# Mutating a nanobody against an IS200-like transposase domain

The surface covered by this nanobody was mostly helical, with acidic and polar side chains lying beside an exposed leucine. It belonged to a transposase IS200-like domain-containing protein from Gammaproteobacteria.

Target: MTQARSTQISLQDTAYYHCISRCVRRAFLCGEDAYSGKSFEHRRLWLVERMRLLSQVFAIDVCAYAIMSNHYHLVLHVDTATANSWSDEEVAQRWTTLYKAPLLVTRWLNGELKSKAETRKTLELIDDWRERLTGISWFMRNINEYVAREKIISDTHRFDALAISN

Starting nanobody: QVQLQESGGGLVQPGGSLRLSCAASGFTLSNYYMRWYRQAPGEEREFVAFIFNITGSANYADSVKGRFTISRDNGKNTLYLQMNSLKPEDTAVYFCVARNRRNEDSWGQGTQVTVSS

Computed backbone of the complex, before any changes:
Amino acid sequence: MTQARSTQISLQDTAYYHCISRCVRRAFLCGEDAYSGKSFEHRRLWLVERMRLLSQVFAIDVCAYAIMSNHYHLVLHVDTATANSWSDEEVAQRWTTLYKAPLLVTRWLNGELKSKAETRKTLELIDDWRERLTGISWFMRNINEYVAREKIISDTHRFDALAISN
Amino acid sequence: QVQLQESGGGLVQPGGSLRLSCAASGFTLSNYYMRWYRQAPGEEREFVAFIFNITGSANYADSVKGRFTISRDNGKNTLYLQMNSLKPEDTAVYFCVARNRRNEDSWGQGTQVTVSS
């Protein structure tokens, strides 16, 4: 089982962050495994495509990236002002592109009747999501979980470690 | 000034198809949250579909999933609803709706869709 490790380094009093994530064991993001001879270059495309989607959805820009055989580096810019400018609908649509919507929020998006208490709870969830969409940890978690999932799908003969919390 | 003009409605047999169009003027379609609603006689307005501006992904009412497809053409400033495998229960006036950033809706005049043998 392969689990990505992530670290984050703030670039001095700015909203720029250098983030590193790497696989454990013989898990490869790209290139060729000298031990097995297998090529994993197609996995570079997975990472790039996922970063593109997340940059469209999050209030986080990918300013630079470097993808190595067993780890990757990102320079991320967090744009909190943009996230604060989004309507509640914008936030809900962005979040639910990536994660399953609770029934309460689905009903809210569809304009279905609900009580004042249900509306208040819905807006609280959306406020949480607005903050998460500026969160580097949520951004990196999404990438790492996606890569782990795609690796399992493509490797029908092995169970490498999934990202499993201890 | 938000203006919405629906077209493409009509009479169709069960199992048939129609494509509705909503021409938008006075605003850029991609700056609004676009959706379709419908209303049968004596019924309340019912959500049909919306499209997410950023990714183009869509959400549908359970009653139309797999049969209807919402799409847009930003170059023509037009929203579409492709309706396949139509049923008598789909008979309604269909409305194009533009929701702004303050969650306020602007409605088109509607186009009638009648599914009958």
């Amino acid at each position: 089982m392969t689990q990505a490790r992530s670290t984050q380094i703030s670039l001095q009093d700015t909203a720029y962050y250098h983030c590193i994530s790497r696989c454990v064991r013989r898990a490869f993001l790209c290139g060729e495994d000298a031990y097995s001879g297998k090529s994993f270059e197609h996995r570079r495309l997975w990472l790039v495509e996922r970063m593109r989607l997340l940059s469209q959805v999050f209030a986080i820009d990918v300013c630079a990236y470097a993808i190595m055989s067993n780890h990757y580096h990102l320079v991320l810019h967090v744009d909190t002002a943009t996230a604060n400018s989004w309507s509640d609908e914008e936030v809900a649509q962005r979040w639910t592109t990536l994660y399953k919507a609770p029934l309460l929020v689905t009903r809210w998006l569809n304009g279905e009747l609900k009580s004042k208490a249900e509306t208040r709870k819905t807006l609280e969830l959306i406020d949480d999501w607005r903050e998460r969409l500026t969160g580097i940890s949520w951004f990196m978690r999404n990438i790492n979980e996606y890569v782990a999932r795609e690796k399992i799908i493509s490797d029908t003969h092995r169970f490498d470690a999934l990202a499993i919390s201890n | 000034q938000v203006q919405l003009q629906e077209s493409g409605g009509g009479l169709v047999q069960p199992g048939g198809s129609l494509r509705l169009s909503c021409a938008a003027s006075g605003f850029t379609l991609s700056n609004y949250y676009m959706r379709w609603y419908r209303q049968a006689p004596g019924e309340e307005r019912e959500f049909v579909a919306f499209i997410f501006n950023i990714t183009g992904s869509a959400n549908y009412a359970d009653s139309v999933k797999g049969r209807f497809t919402i799409s847009r053409d930003n170059g023509k400033n037009t929203l579409y609803l492709q309706m396949n495998s139509l049923k008598p229960e789909d008979t309604a006036v269909y409305f194009c709706v533009a929701r702004n950033r303050r969650n306020e809706d602007s409605w088109g005049q509607g186009t009638q869709v009648t599914v009958s043998s």

Numbering runs sequentially along each chain, without an antibody scheme. The site stretched from target Ser87, Glu89 and Glu90 past Gln93, Arg94 and Thr97 to Leu109 and Asn110, with Gln56 and Val57 alongside. All structures and binding outcomes were predicted from models of the interface, not measured. Each mutant was built on the running best, initially the starting nanobody, and compared with it.

## Y33F

The nanobody's Tyr33, in CDR1, hydrogen-bonded to target Ser87 and Glu90 and lay against Glu89 and Glu90. With phenylalanine there, predicted affinity was lower. The ring kept both glutamate contacts and reached Gln93, while binder Arg101 gained a salt bridge to Glu90. That apparently did not repay the hydrogen bonds lost with the hydroxyl.

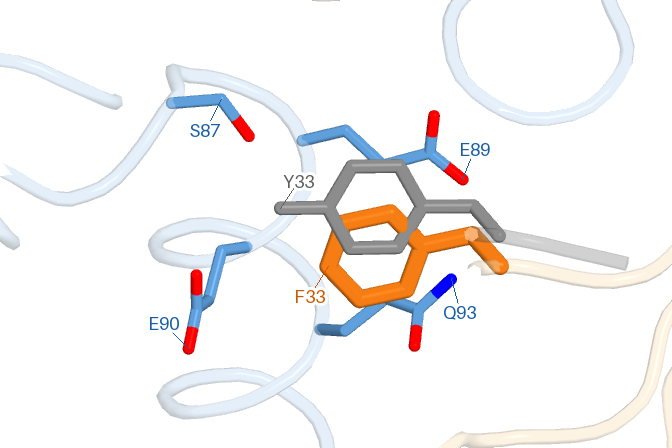
Y33F beside target Ser87, Glu89, Glu90 and Gln93, with the old side chain gray, the new one orange and target residues blue. These views use one predicted model apiece and draw its polar contacts as dashes; the text follows the consensus of the predictions, so the two can differ.

## F52Y/I54R/R101P

In CDR2, Phe52 rested on target Gln93, Arg94 and Thr97, and Ile54 on Gln56 and Arg94. Arg101, in CDR3, hydrogen-bonded to the target's Ser85 backbone. The mutant came out far behind in the prediction and could not be placed reliably. A positive charge near Arg94 may have hurt, but no mutation was isolated.

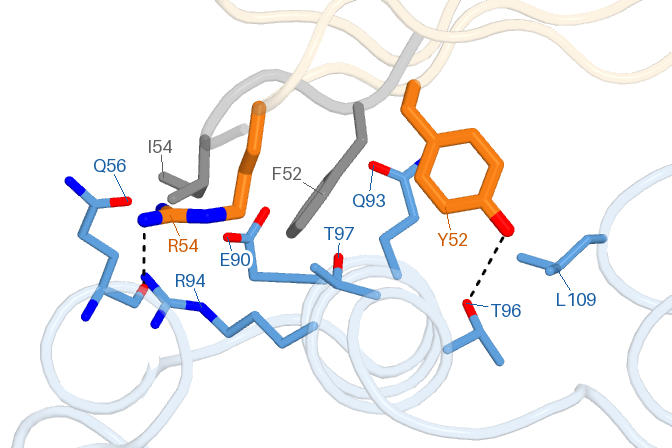
F52Y and I54R among target residues including Gln56, Gln93, Arg94 and Thr97.

## N53I

Asn53, in CDR2, only grazed target Gln93. Isoleucine made predicted affinity much lower and left the binding geometry uncertain. So faint an original contact did not explain the drop.

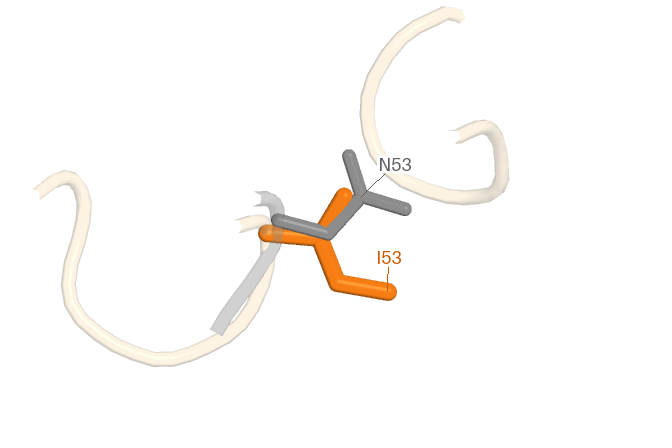
N53I, with no target residue near enough to draw.

## N59I

Asn59, at the end of CDR2, brushed target Asn110. This mutant fell far behind in the prediction, with no dependable model of the complex. Isoleucine cannot hydrogen-bond through its side chain and may have suited this polar edge poorly.

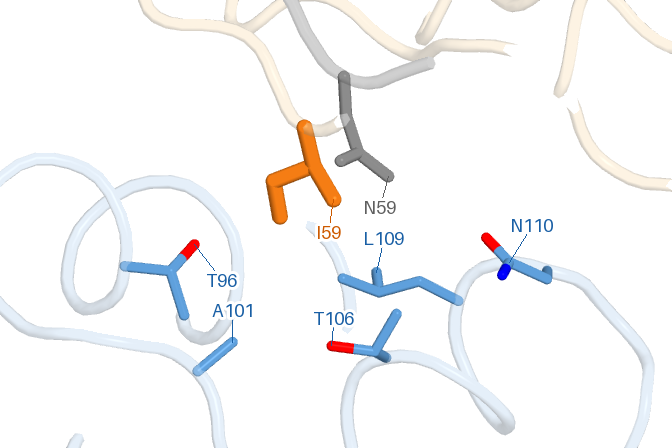
N59I near target Thr106, Leu109 and Asn110.

## I54P

The binder's Ile54 leaned against target Gln56 and Arg94. Predicted affinity was far lower with proline, and no convincing arrangement emerged. Proline restricts the backbone and removes its amide hydrogen, so it may have distorted CDR2.

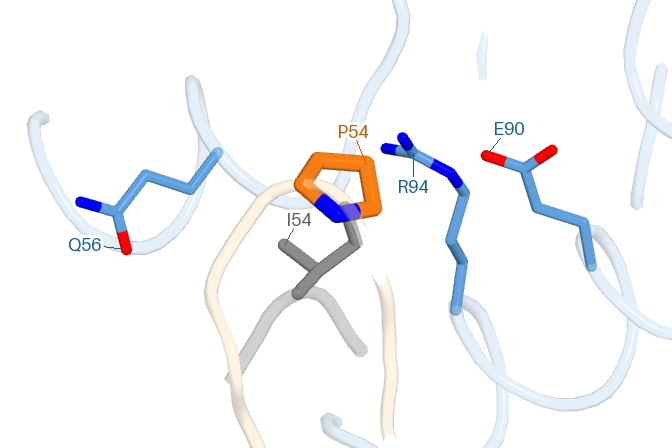
I54P beside target Gln56, Glu90 and Arg94.

## F50L

Phe50, at the start of CDR2, contacted target Gln93 and Leu109. Leucine came out far ahead in the prediction, and this mutant became the running best. Leu50 kept only the Leu109 contact, the binder's Asn53 backbone gained a hydrogen bond to Gln93, and Phe52 left Arg94. A smaller hydrophobic side chain probably let the loop settle while still covering the target's leucine.

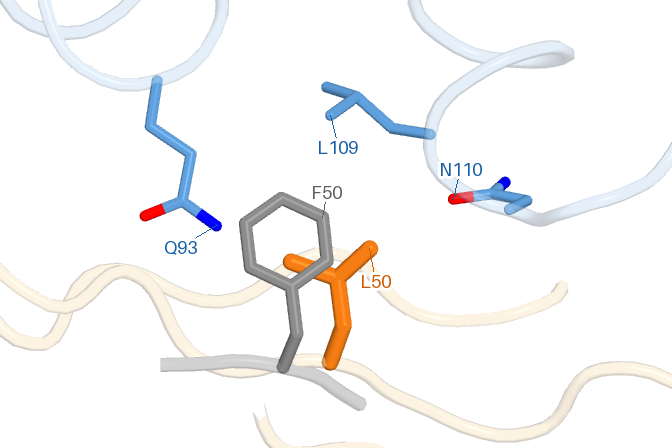
F50L with target Gln93, Leu109 and Asn110.

## L29F/Y33F/F52N

Leu29, in CDR1, had no stable target contact. Tyr33 retained its hydrogen bonds and now also touched target Gln93, while Phe52 lay against Gln93 and Leu109. Together, the mutations gave much lower predicted affinity. Phe29 made no steady contact either, Phe33 touched Glu90 and Gln93, and Asn52 hydrogen-bonded to Thr97 and the Gln93 backbone. The nanobody shifted, and its Tyr37 lost a hydrogen bond to the target's Asn110 backbone. Blame could not be assigned to one mutation.

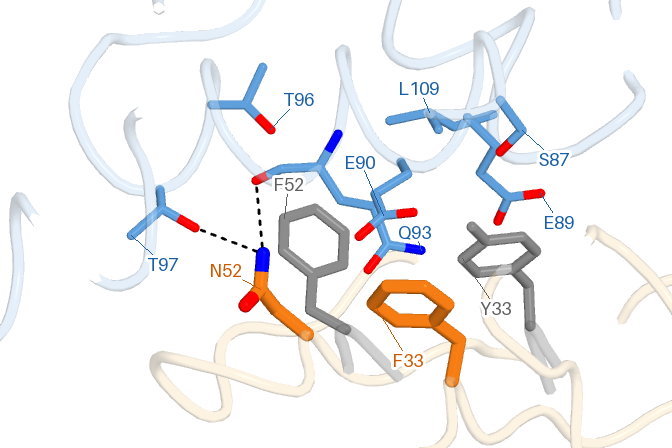
Y33F and F52N with target residues including Glu90, Gln93 and Thr97.

## F52S

Binder Phe52 spanned target Gln93 and Leu109. Serine put the mutant behind in the prediction. It scarcely reached Gln93, although binder Ile54 gained contact with Glu90. Serine was probably too short to replace the ring's packing with useful hydrogen bonds.

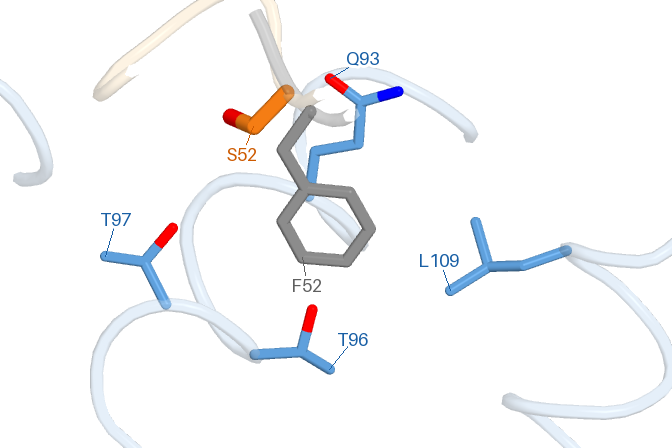
F52S near target Gln93, Thr96, Thr97 and Leu109.

## Y33N

Binder Tyr33 combined hydrogen bonds to target Ser87 and Glu90 with packing along Glu89, Glu90 and Gln93. Predicted affinity was far lower with asparagine. Asn33 hydrogen-bonded to Glu89 and Gln93, and CDR2 added bonds to Gln93, but Leu50 lost target Leu109. New polar contacts seemed a poor substitute for the ring.

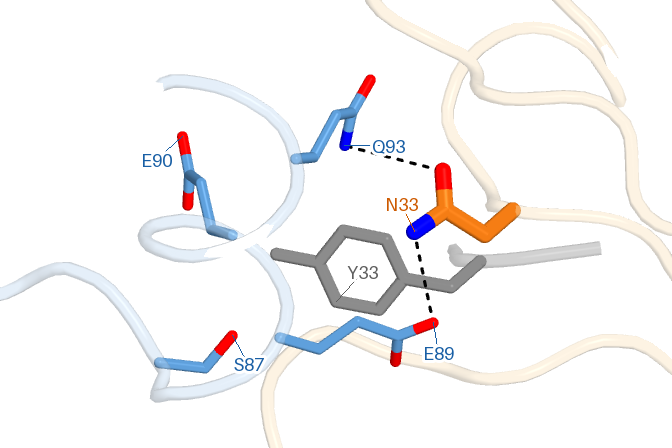
Y33N with target Ser87, Glu89, Glu90 and Gln93.

## I54Y

In the running best, Ile54 rested against target Arg94. The tyrosine mutant came out behind in the prediction. Tyr54 touched the same arginine, so the contacts did not explain the loss, though the extra bulk may have fitted less well.

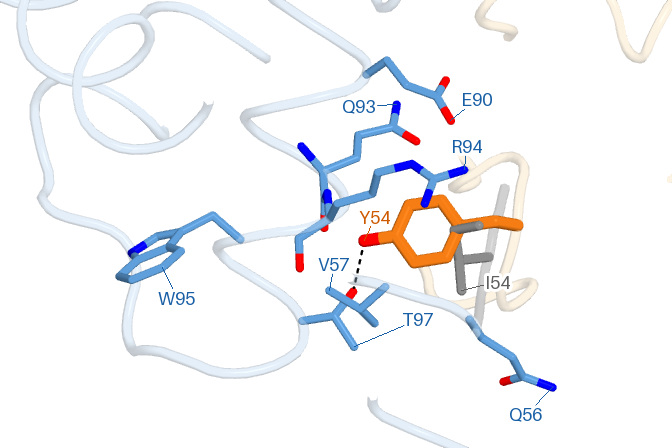
I54Y among target residues including Gln56, Val57, Arg94 and Thr97.

## Y33N/L50R/N53D

Binder Tyr33 engaged the target's glutamate patch, Leu50 covered Leu109, and the Asn53 backbone bonded to Gln93. This combination had much lower predicted affinity and no trustworthy binding geometry. Y33N had already been costly alone, and a charge beside Leu109 may have added to the damage.

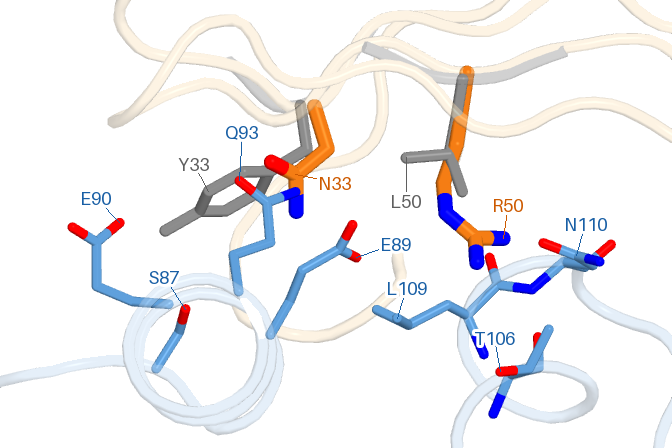
Y33N and L50R, overlaid on the earlier design's pose, near target Glu89, Glu90, Gln93 and Leu109.

## Y33T

Threonine replaced the binder's Tyr33, whose ring lay along target Glu89, Glu90 and Gln93. The prediction placed this mutant far behind. Thr33 hydrogen-bonded only to Gln93, and although binder Asn53 and Ile54 gained contacts, the short side chain apparently could not cover the glutamates.

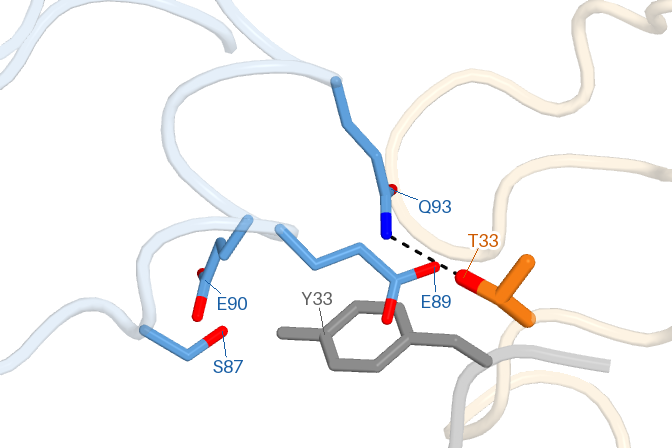
Y33T beside target Ser87, Glu89, Glu90 and Gln93.

## I51L/F52L/R99L

In CDR2, Ile51 skimmed target Gln93, and Phe52 contacted Gln93 and Leu109. Arg99, in CDR3, formed a salt bridge with target Glu89. With leucine at all three, predicted affinity was far lower and the complex was poorly defined. Removing the charge partner of Glu89 was a plausible cause, untested alone.

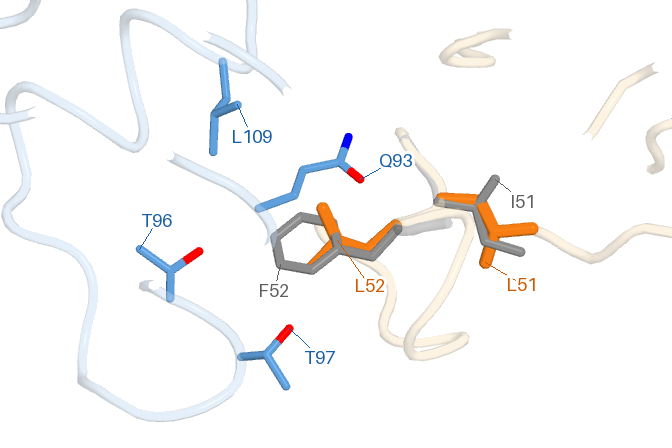
I51L and F52L, overlaid on the earlier design's pose, near target Gln93, Thr96, Thr97 and Leu109.

## Y33S

Serine kept a hydroxyl at binder position 33, where tyrosine had bonded to target Ser87 and Glu90. It came out far behind in the prediction. Ser33 bonded to Glu89 and Gln93 instead, and CDR2 gained contacts with Glu90 and Gln93. Since every small polar replacement fared worse than phenylalanine had against its own parent, the ring probably mattered more than the hydroxyl.

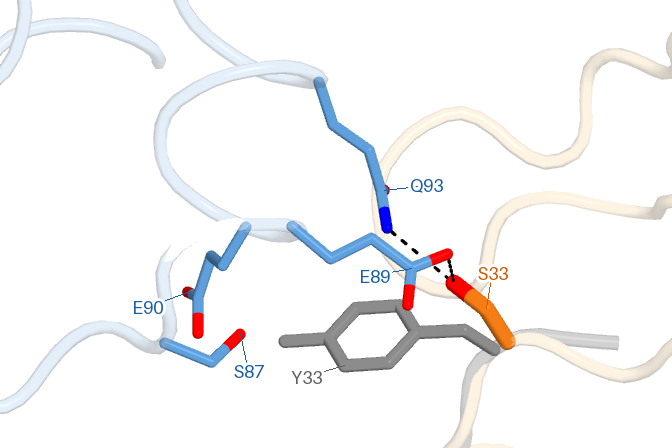
Y33S with target Ser87, Glu89, Glu90 and Gln93.

## Y33F/N53I/T55N

Binder Tyr33 lay on the target's glutamate patch, the Asn53 backbone bonded to Gln93, and Thr55, in CDR2, touched Thr97. Predicted affinity was higher, making this the running best. Phe33 kept the ring contacts, Ile53 kept the backbone bond and added packing against Glu90, and Asn55 stayed on Thr97. Binder Ile54 gained target Val57 and Thr97, and Asn59 bonded to Asn110, while Tyr37 lost its bond there.

Both Y33F and N53I had lowered predicted affinity alone, when position 50 was still phenylalanine. Their effects apparently depended on their neighbors, and no single mutation could be credited.

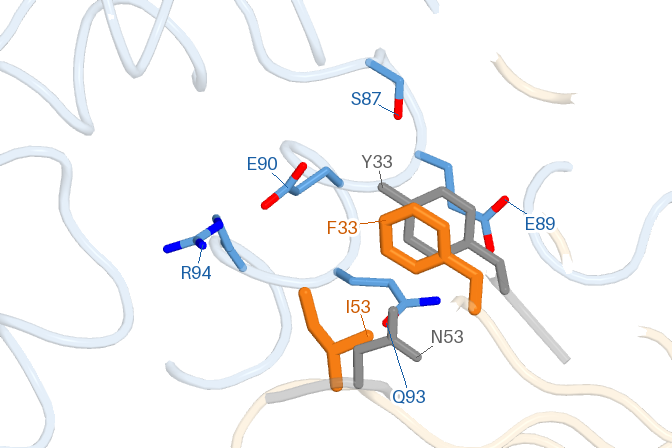
Y33F and N53I near target Ser87, Glu89, Glu90, Gln93 and Arg94.

## L50F/F52N/R99W

Binder Leu50 touched target Leu109, Phe52 now rested on Gln93 and Thr96, and Arg99 paired with Glu89. The mutant landed far behind in the prediction, without a credible placement. Reversing the helpful F50L and removing a salt bridge could each have contributed.

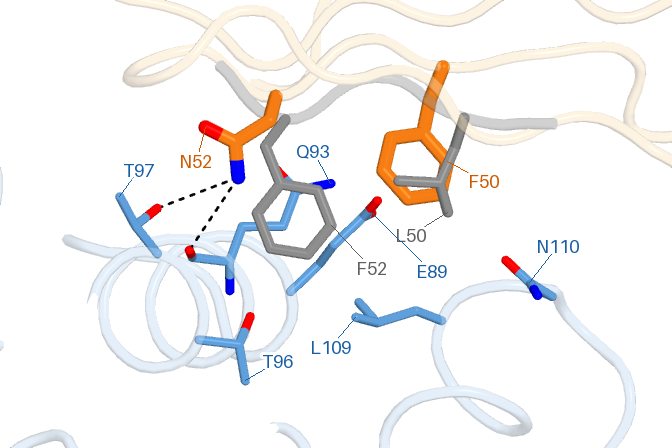
L50F and F52N among target residues including Gln93, Thr97 and Leu109.

## F52N

Here only the binder's Phe52, lying against target Gln93 and Thr96, was replaced. The mutant came out ahead in the prediction and became the running best. Asn52 hydrogen-bonded to Thr97 and the Gln93 backbone, and binder Asn55 gained a bond to the Thr97 backbone. The amide seemed to reach partners that serine had missed. Its earlier appearances in losing combinations had therefore said little about its own merit.

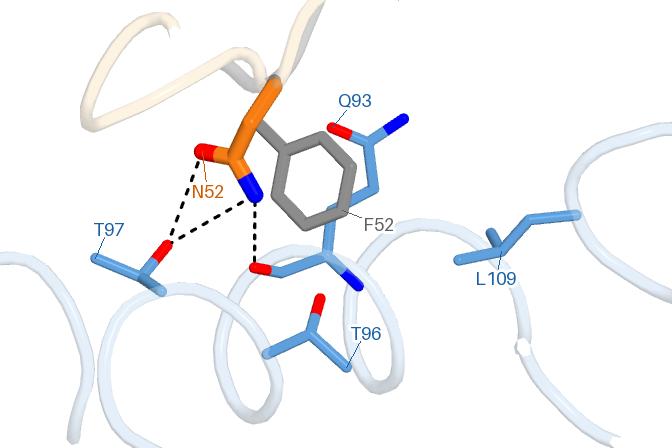
F52N with target Gln93, Thr96, Thr97 and Leu109.

## What this target wants from a binder

The best design overall carried Y33F/F50L/F52N/N53I/T55N. Its predicted affinity was much higher than that of the starting nanobody, and its interface was modelled with confidence.

Final nanobody: QVQLQESGGGLVQPGGSLRLSCAASGFTLSNYFMRWYRQAPGEEREFVALINIINGSANYADSVKGRFTISRDNGKNTLYLQMNSLKPEDTAVYFCVARNRRNEDSWGQGTQVTVSS

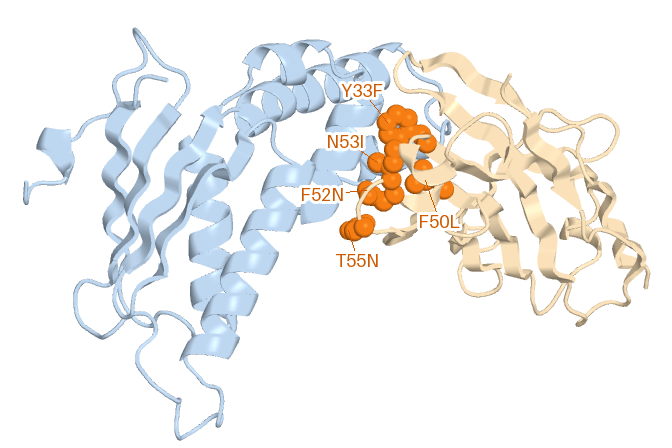
The final complex, with the target pale blue, the nanobody pale orange and the mutated side chains as orange spheres.

The predictions favored an aromatic ring at binder position 33, lying across target Glu89, Glu90 and Gln93. Positive charges surrounded it, with Arg35 and Arg99 pairing with Glu89 and Arg101 with Glu90, although Arg101 also sat near the like-charged Arg94. None of these arginines was mutated alone.

At target Leu109, the predictions preferred leucine to phenylalanine at binder position 50, with Phe47 and Asn59 meeting the neighboring Asn110. Along Gln93 and Thr97, they favored hydrogen bonds from Asn52, Asn55 and the backbone of residue 53. Isoleucine at 54 supplied compact packing against target Gln56, Val57, Arg94 and Thr97.

The changes to avoid, by these predictions, were small polar residues at 33, serine at 52, proline or tyrosine at 54, isoleucine at 59, and combinations that removed Arg99. Phe33 and Ile53 were favored only together, in the company of Leu50 and Asn55.